Mutating a minibinder against a Pseudomonas DUF2931 protein

The target was a DUF2931 domain-containing protein from Pseudomonas, and the sequence used may represent one domain of it. Its site combined a largely hydrophobic helix near the N-terminus with a later stretch of helix, loop and strand bearing aromatic and polar side chains.

Target sequence: MSSPTVKQQLWRWLVVLGVLAWVGYQIHALIEAPGQTSFVSESGRYRFQNVPARSWLIPFGGMGYMRVTDRERPGEVWRTPLYDLQSLDMRDFEDEAEVGIYWINFNKRDRHFDIAMPQWEPHWLNSFIANTDYTVAEEQARCRKPEHLVRYFWDLWLWLVWVSDYPCTQTEYYINPPPVYQP

Starting minibinder, 73 residues: RRRRRRRRINAAEMLAFLLQAFEEIGNGKSLEEAFEEFRRAMEEAGADDSSGPMFEFLYFLILFLFDDDLFDQ

In silico complex, binder last:
Amino acid sequence: MSSPTVKQQLWRWLVVLGVLAWVGYQIHALIEAPGQTSFVSESGRYRFQNVPARSWLIPFGGMGYMRVTDRERPGEVWRTPLYDLQSLDMRDFEDEAEVGIYWINFNKRDRHFDIAMPQWEPHWLNSFIANTDYTVAEEQARCRKPEHLVRYFWDLWLWLVWVSDYPCTQTEYYINPPPVYQP
Amino acid sequence: RRRRRRRRINAAEMLAFLLQAFEEIGNGKSLEEAFEEFRRAMEEAGADDSSGPMFEFLYFLILFLFDDDLFDQ
Repeated sequence: MSSPTVKQQLWRWLVVLGVLAWVGYQIHALIEAPGQTSFVSESGRYRFQNVPARSWLIPFGGMGYMRVTDRERPGEVWRTPLYDLQSLDMRDFEDEAEVGIYWINFNKRDRHFDIAMPQWEPHWLNSFIANTDYTVAEEQARCRKPEHLVRYFWDLWLWLVWVSDYPCTQTEYYINPPPVYQP
Repeated sequence: RRRRRRRRINAAEMLAFLLQAFEEIGNGKSLEEAFEEFRRAMEEAGADDSSGPMFEFLYFLILFLFDDDLFDQ
């Protein structure tokens, strides 16, 4: 039944601001992370770099994003949303309108990503990591819907103890590949 | 072939909505009410279902700042 003192309230604000600053630092580090694997497109114009996302904000890892650099326009760097590194397939292609890899197309004019990655799930970090428009195959984006933080940790716990009651499987993605994929 | 674009809220919009929620709490609105208005504003601006863990985290920060009973021992 006591009121907070000025000192106690200042301490609460310092803790909150420190946590938010730490989160901001983690996001900045993800954006500036070094690429691991890269290639240059057939035309020589676009560099594609796979950037593994190593951060406390992604505690179980296994995620990354693609960083696309236009070598003819320095300073133009484009980032995809996060994807599962185990689904990554670096078979590249390029035509007049598009350039990319097996599951990820980059439209040269619109600077737009089309993503059909198997097991792709949205992530809140994508609002910070992706810096251009993207489209995700609708069927693959509907596999899971965490509603609350407690539910998120409960689902994580069930997965750790191998309770296999998830609504979607990898098999569904490979049997019915999304329509955006072009061999 | 059908594709669906996703609108993305940017960080400046998020900060503006959060500051508005803090102001409303300072004017006497309940924590739950202010946070629900924040969540609704974010969802209207384009936040998708993947933002759920972020909303839970922000709600905990609001409780930590303003709920005296939470940290009275």

Every structure described here, and every gain, loss or tie in binding, was a computational estimate rather than a measurement.

In the starting model, binder helix 3 laid F57, L61, F64 and L65 along the target helix from R12 to L20, while its S50 and M54 met target P122 to W124. From binder helix 1, A11 and M14 rested on target F128, and F22 on target W13. Binder D68, in helix 4, formed a salt bridge with target R12. Each candidate was made from, and compared with, the best design so far, called the parent.

1. R2K versus the parent in predicted binding: advantage to the parent. Binder R2, in the N-terminal loop, had only grazed target E138, and the lysine variant could not be placed with confidence. Lysine keeps the positive charge, and so faint a contact did not explain the loss.

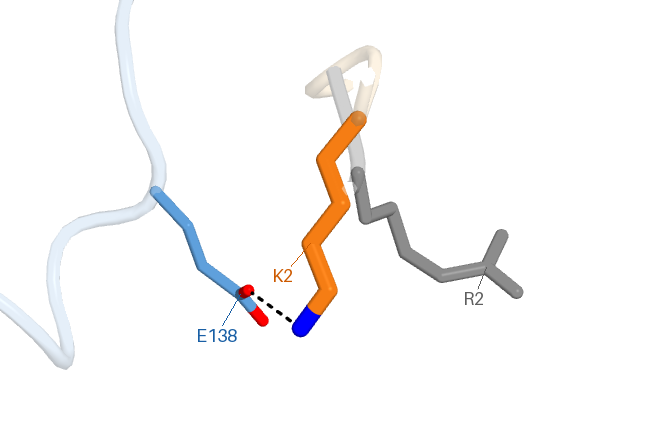
Binder R2K beside target E138, with the old side chain gray, the new one orange and the target in blue. Throughout, dashed lines are the polar contacts of just the one model drawn; a bond that most other predictions lack is treated as absent in the text.

2. Here D68P was examined, and modelled binding was essentially unaffected. Binder D68 had paired with target R12 and leaned on target P4, whereas proline only brushed R12. The pose shifted, bringing binder R8, I9 and L61 against target A130, S127 and V16, respectively. That packing may have offset the lost salt bridge. The mutation was not carried forward.

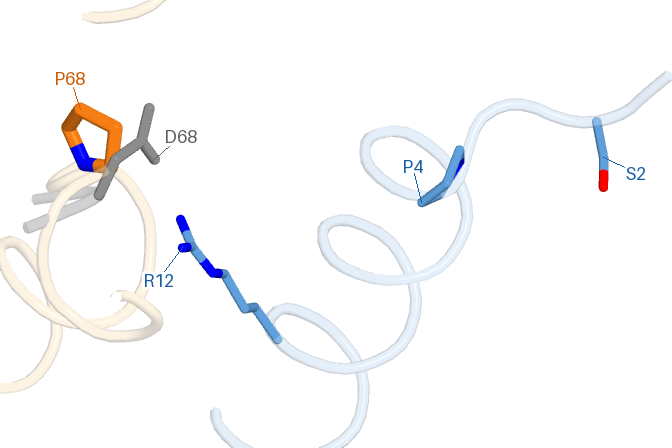
Binder D68P with target S2, P4 and R12.

3. P53W, in binder helix 3, was predicted to weaken binding. The proline had made no persistent target contact, and the variant had no reliable pose. A bulky indole might have crowded the interface or altered the helix, but the contacts offered no explanation.

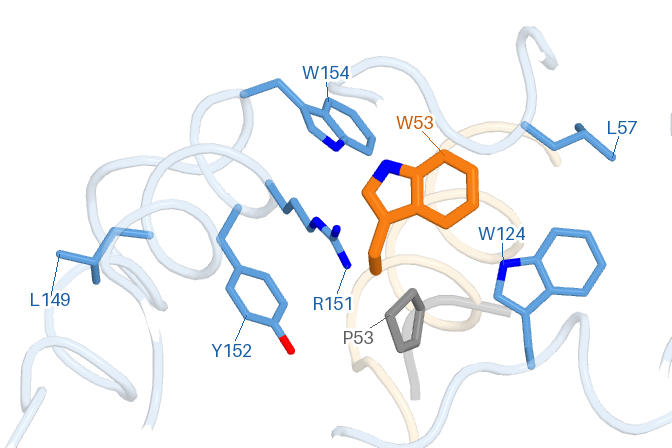
Binder P53W with target L57, W124, L149, R151, Y152 and W154.

4. The M14Q candidate was computed to bind less tightly than the parent. Binder M14, in helix 1, had lain against target F128, and with glutamine the placement became uncertain. The two side chains are similar in length, so the likely cost was a polar amide where the aromatic ring favored a nonpolar partner.

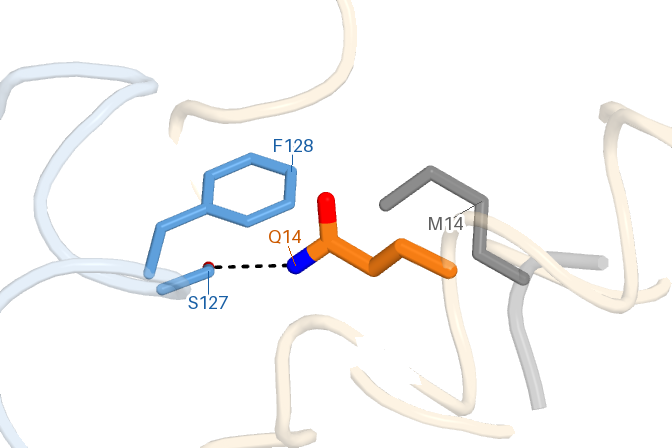
Binder M14Q with target S127 and F128.

5. R1M+A11G+F64M was evaluated, and the result was a looser predicted binder than the parent. Binder R1 had lacked a stable contact, but A11 had touched target F128, and F64 had covered target R12, V15 and V16. No dependable pose emerged. Glycine removes a methyl group and tends to loosen helices, while methionine gives up a flat ring; either could have hurt, but neither was tested alone.

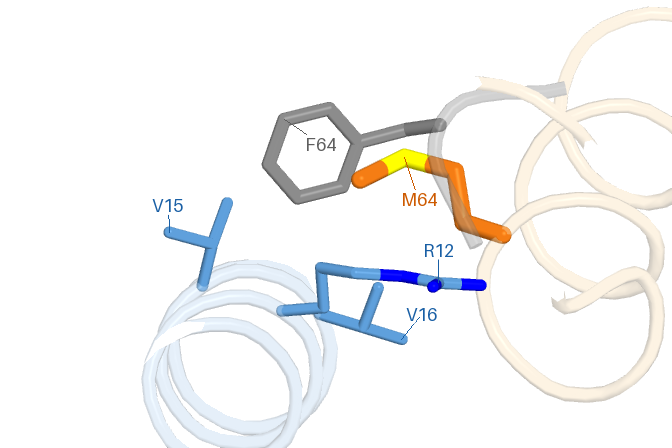
Binder F64M with target R12, V15 and V16.

6. E56Y+F64W+F66Y versus the parent in computed binding: the parent came out ahead. Of these binder helix 3 residues, E56 had held no lasting contact, F66 had skimmed target W13, and F64 had sat against the target helix. The variant's position was unresolved. Larger rings may have fitted poorly, though the loss could not be assigned to one mutation.

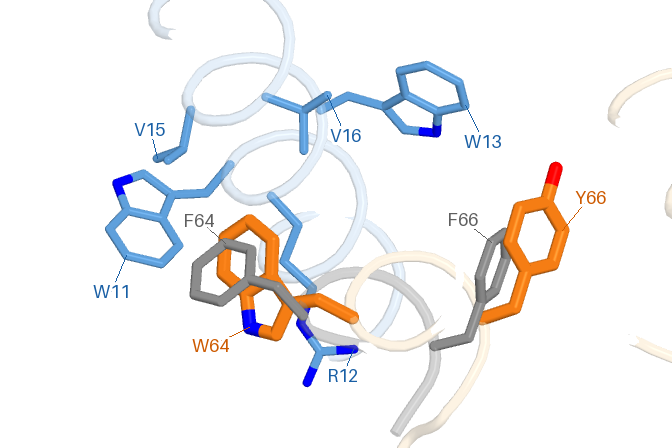
Binder F64W+F66Y with target W11, R12, W13, V15 and V16.

7. Here D68K was examined, and predicted binding was diminished. The mutation replaced the binder's acidic partner for target R12 with a positive charge, and no trustworthy pose was found. Since proline had been tolerated here, repulsion from R12 seemed a likelier cause than loss of the salt bridge alone.

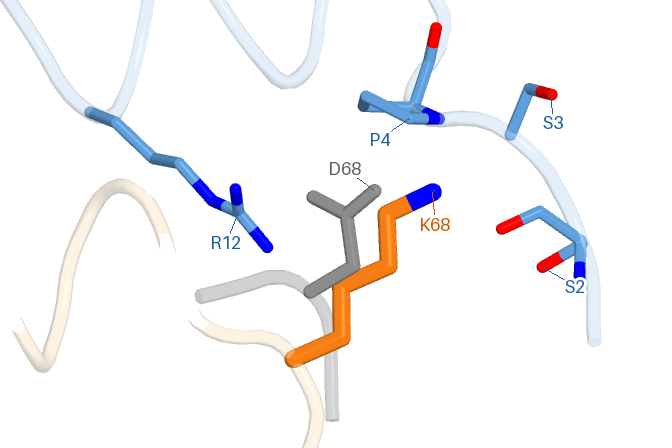
Binder D68K, laid onto the parent's pose, with target S2, S3, P4 and R12.

8. R4P+F64N+L65M, in the binder's N-terminal loop and helix 3, weakened modelled binding. Binder R4 had scarcely reached target T135. Binder L65, next to F64, had nestled against target R12, W13 and V16, with its backbone hydrogen-bonded to target Q9 and R12. The variant could not be positioned reliably. A small, polar asparagine plausibly suited the target's valines poorly, but the other mutations may also have contributed.

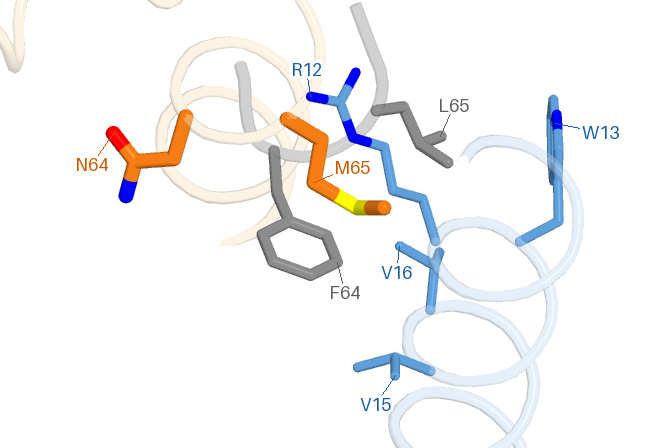
Binder F64N+L65M, laid onto the parent's pose, with target R12, W13, V15 and V16.

9. The R4P+F22M+D68P candidate was expected to bind less tightly than the parent. It removed binder F22's ring from target W13 and D68's charge from target R12, and yielded no convincing pose. D68P alone had been neutral, which pointed to R4P, F22M or the combination. The starting design remained the parent.

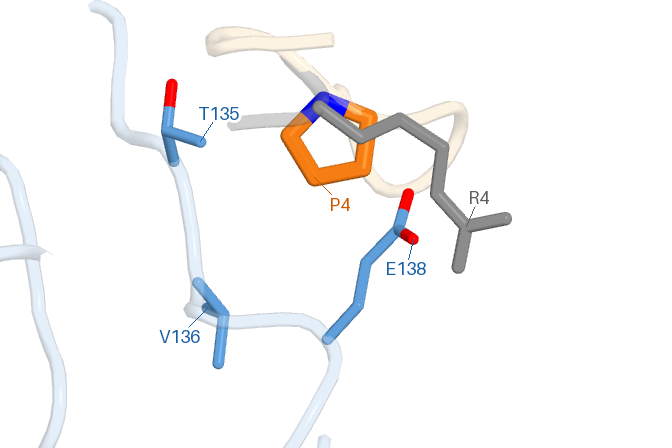
Binder R4P with target T135, V136 and E138.

10. I9P was evaluated, and the result was a tighter predicted binder than the parent. In the binder's loop, I9 had made only glancing contact with target S127, whereas the P9 backbone hydrogen-bonded to it. The pose shifted, and binder L61 gained packing against target V16. Proline restricts the backbone and may have held the loop in a shape suited to that bond. I9P was carried forward.

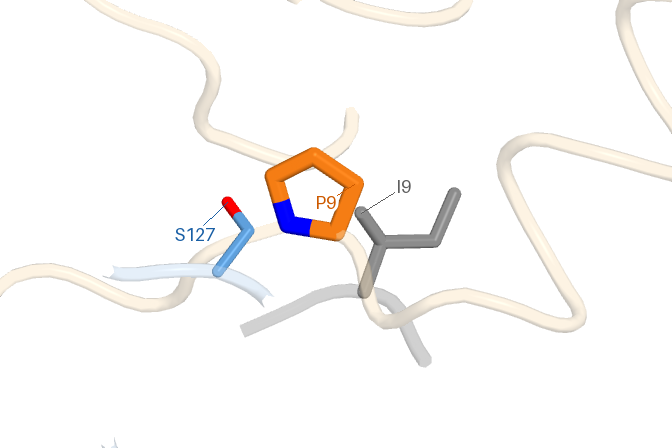
Binder I9P with target S127.

11. R5H+F22L+M54I versus the parent in predicted binding: advantage to the candidate. Binder H5 rested against target D133, replacing the arginine's salt bridge. L22 lost the phenylalanine's contact with target W13, while I54 kept the methionine's contact with target W124. Binder P53, F57 and F64 gained packing with target W124, L20 and W11, respectively, and binder D69 left target M1. Better seating of helix 3 may have outweighed the losses, although no single mutation could be credited. All three were kept.

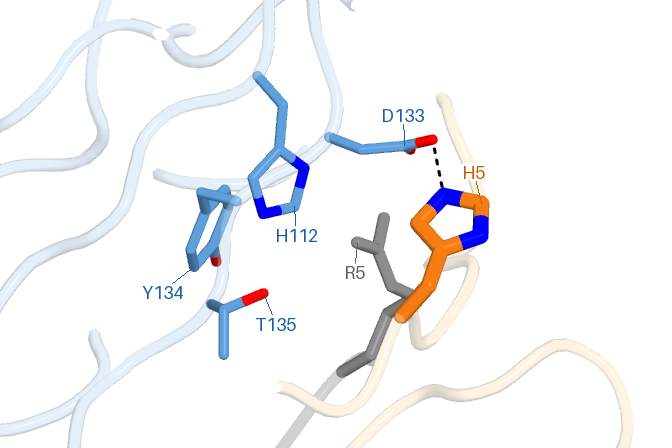
Binder R5H with target H112, D133, Y134 and T135.

12. Here D68W was examined, and computed binding was reduced. Tryptophan lay against target P4 and R12 but could not form the salt bridge. Binder L65 also lost its backbone hydrogen bond and packing with R12, and binder F71 lost contact with the same arginine. The large ring apparently disturbed more around R12 than it supplied.

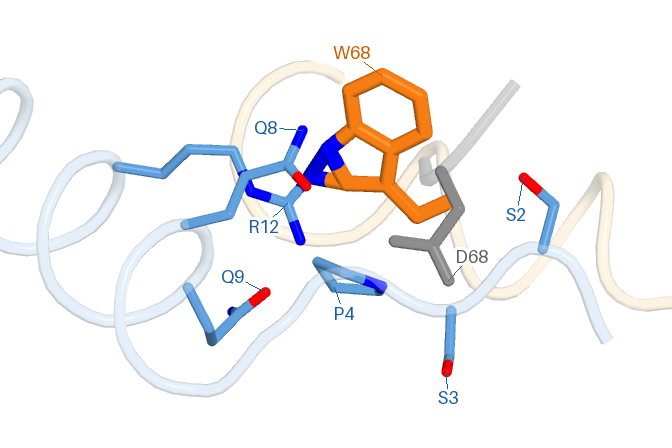
Binder D68W with target S2, S3, P4, Q8, Q9 and R12.

13. D68R, in binder helix 4, was predicted to weaken binding. In a shifted pose, the arginine hydrogen-bonded to the side chain and backbone of target S2. However, target R12 lost its salt bridge, its bond to the binder L65 backbone and its packing with binder F71. Binder R3 also parted from target D114. As with lysine, a positive charge seemed ill suited beside R12.

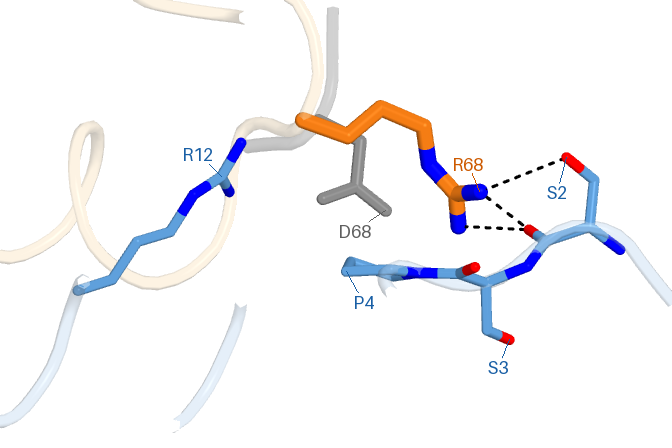
Binder D68R, with the parent laid onto the new pose, near target S2, S3, P4 and R12.

14. The R7N candidate was modelled to bind more tightly than the parent. In the binder's loop, R7 had had no consistent partner. N7 hydrogen-bonded to the backbone of target N131, fitted against N131 and T132, and bonded through its own backbone to target D133. As the pose moved, binder R1 and R3 paired backbone to backbone with target E138 and V136, and binder R4 formed a salt bridge with D133. Binder R3 and R8 lost their contacts with target D114 and Y134. The short amide probably let the loop lie closer along the target. R7N was carried forward.

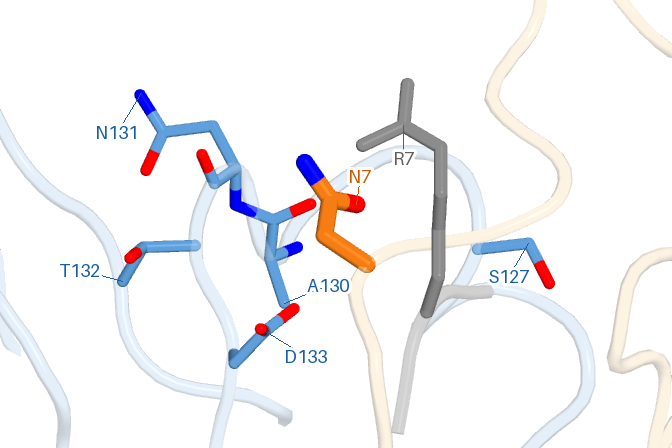
Binder R7N, with the parent laid onto the new pose, near target S127 and A130 to D133.

15. R6E+N7R+D68P was evaluated, and the result was a looser predicted binder than the parent. Binder R6 had leaned on target D133, which E6 only brushed, perhaps through charge repulsion. Restoring R7 erased the asparagine's contacts, and P68 gave up the salt bridge to target R12. The backbone pairing of binder R1 and R3 and the R4 salt bridge also vanished, although binder R8 regained target Y134. This was consistent with undoing the previous gain, but the three effects were not separated.

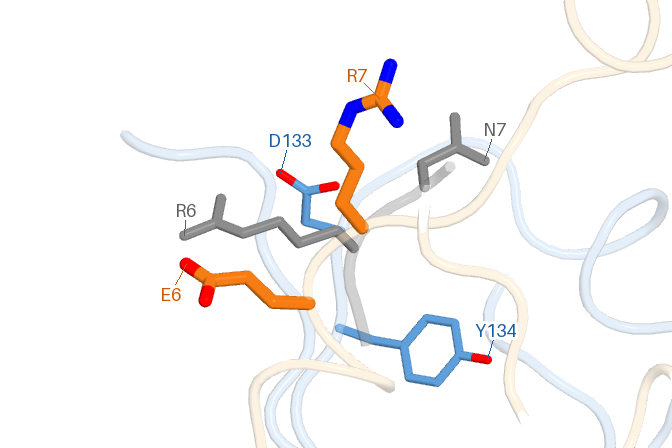
Binder R6E+N7R, with the parent laid onto the new pose, near target D133 and Y134.

16. S51Y versus the parent in modelled binding: the candidate came out ahead. Binder S51, in helix 3, had made no sustained contact. Tyrosine reached target W124 and hydrogen-bonded to target S127, so its ring and hydroxyl appeared to suit this mixed aromatic and polar patch. The pose shifted, and binder R8 bonded to the backbones of target N126 and A130 and settled against target Y134. Binder R1, R3 and H5 lost their backbone pairing with target E138, V136 and Y134, suggesting that this pairing was expendable. S51Y was kept.

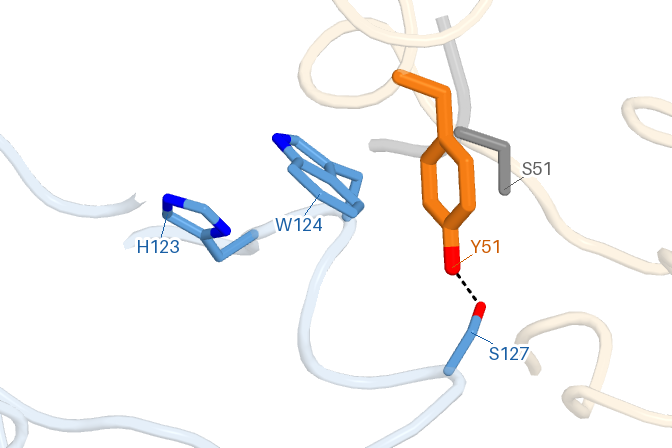
Binder S51Y with target H123, W124 and S127.

The best design overall was candidate 16, carrying R5H+R7N+I9P+F22L+S51Y+M54I. It was predicted to bind far better than the starting design, and its interface was modelled with confidence.

Final sequence: RRRRHRNRPNAAEMLAFLLQALEEIGNGKSLEEAFEEFRRAMEEAGADDSYGPIFEFLYFLILFLFDDDLFDQ

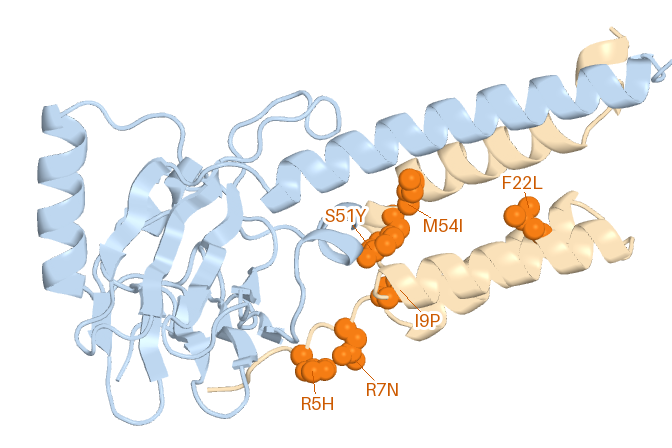
The whole final complex, with the target pale blue, the binder pale orange and side chains that differ from the start as orange spheres.

Taken together, the predictions favored a hydrophobic face of binder F57, L61, F64, L65 and F66 along the target helix from R12 to V23. Every candidate that replaced F64 fared worse, though each also carried other mutations. Beside target R12, they favored aspartate at binder position 68, with F71 packing nearby. Proline alone was tolerated at 68, whereas positive charge and a bulky tryptophan were best avoided.

On the other patch, the predictions favored nonpolar binder A11 and M14 against target F128, and hydrophobic I54 and aromatic Y51 against target W124, with the tyrosine also bonding to target S127. They disfavored glutamine at binder position 14 and tryptophan at 53. In the binder's loop, they favored a rigid proline at 9, an arginine at 8 that could reach the target backbone, and a short asparagine over arginine at 7, although N7 was not among the final pose's main contacts.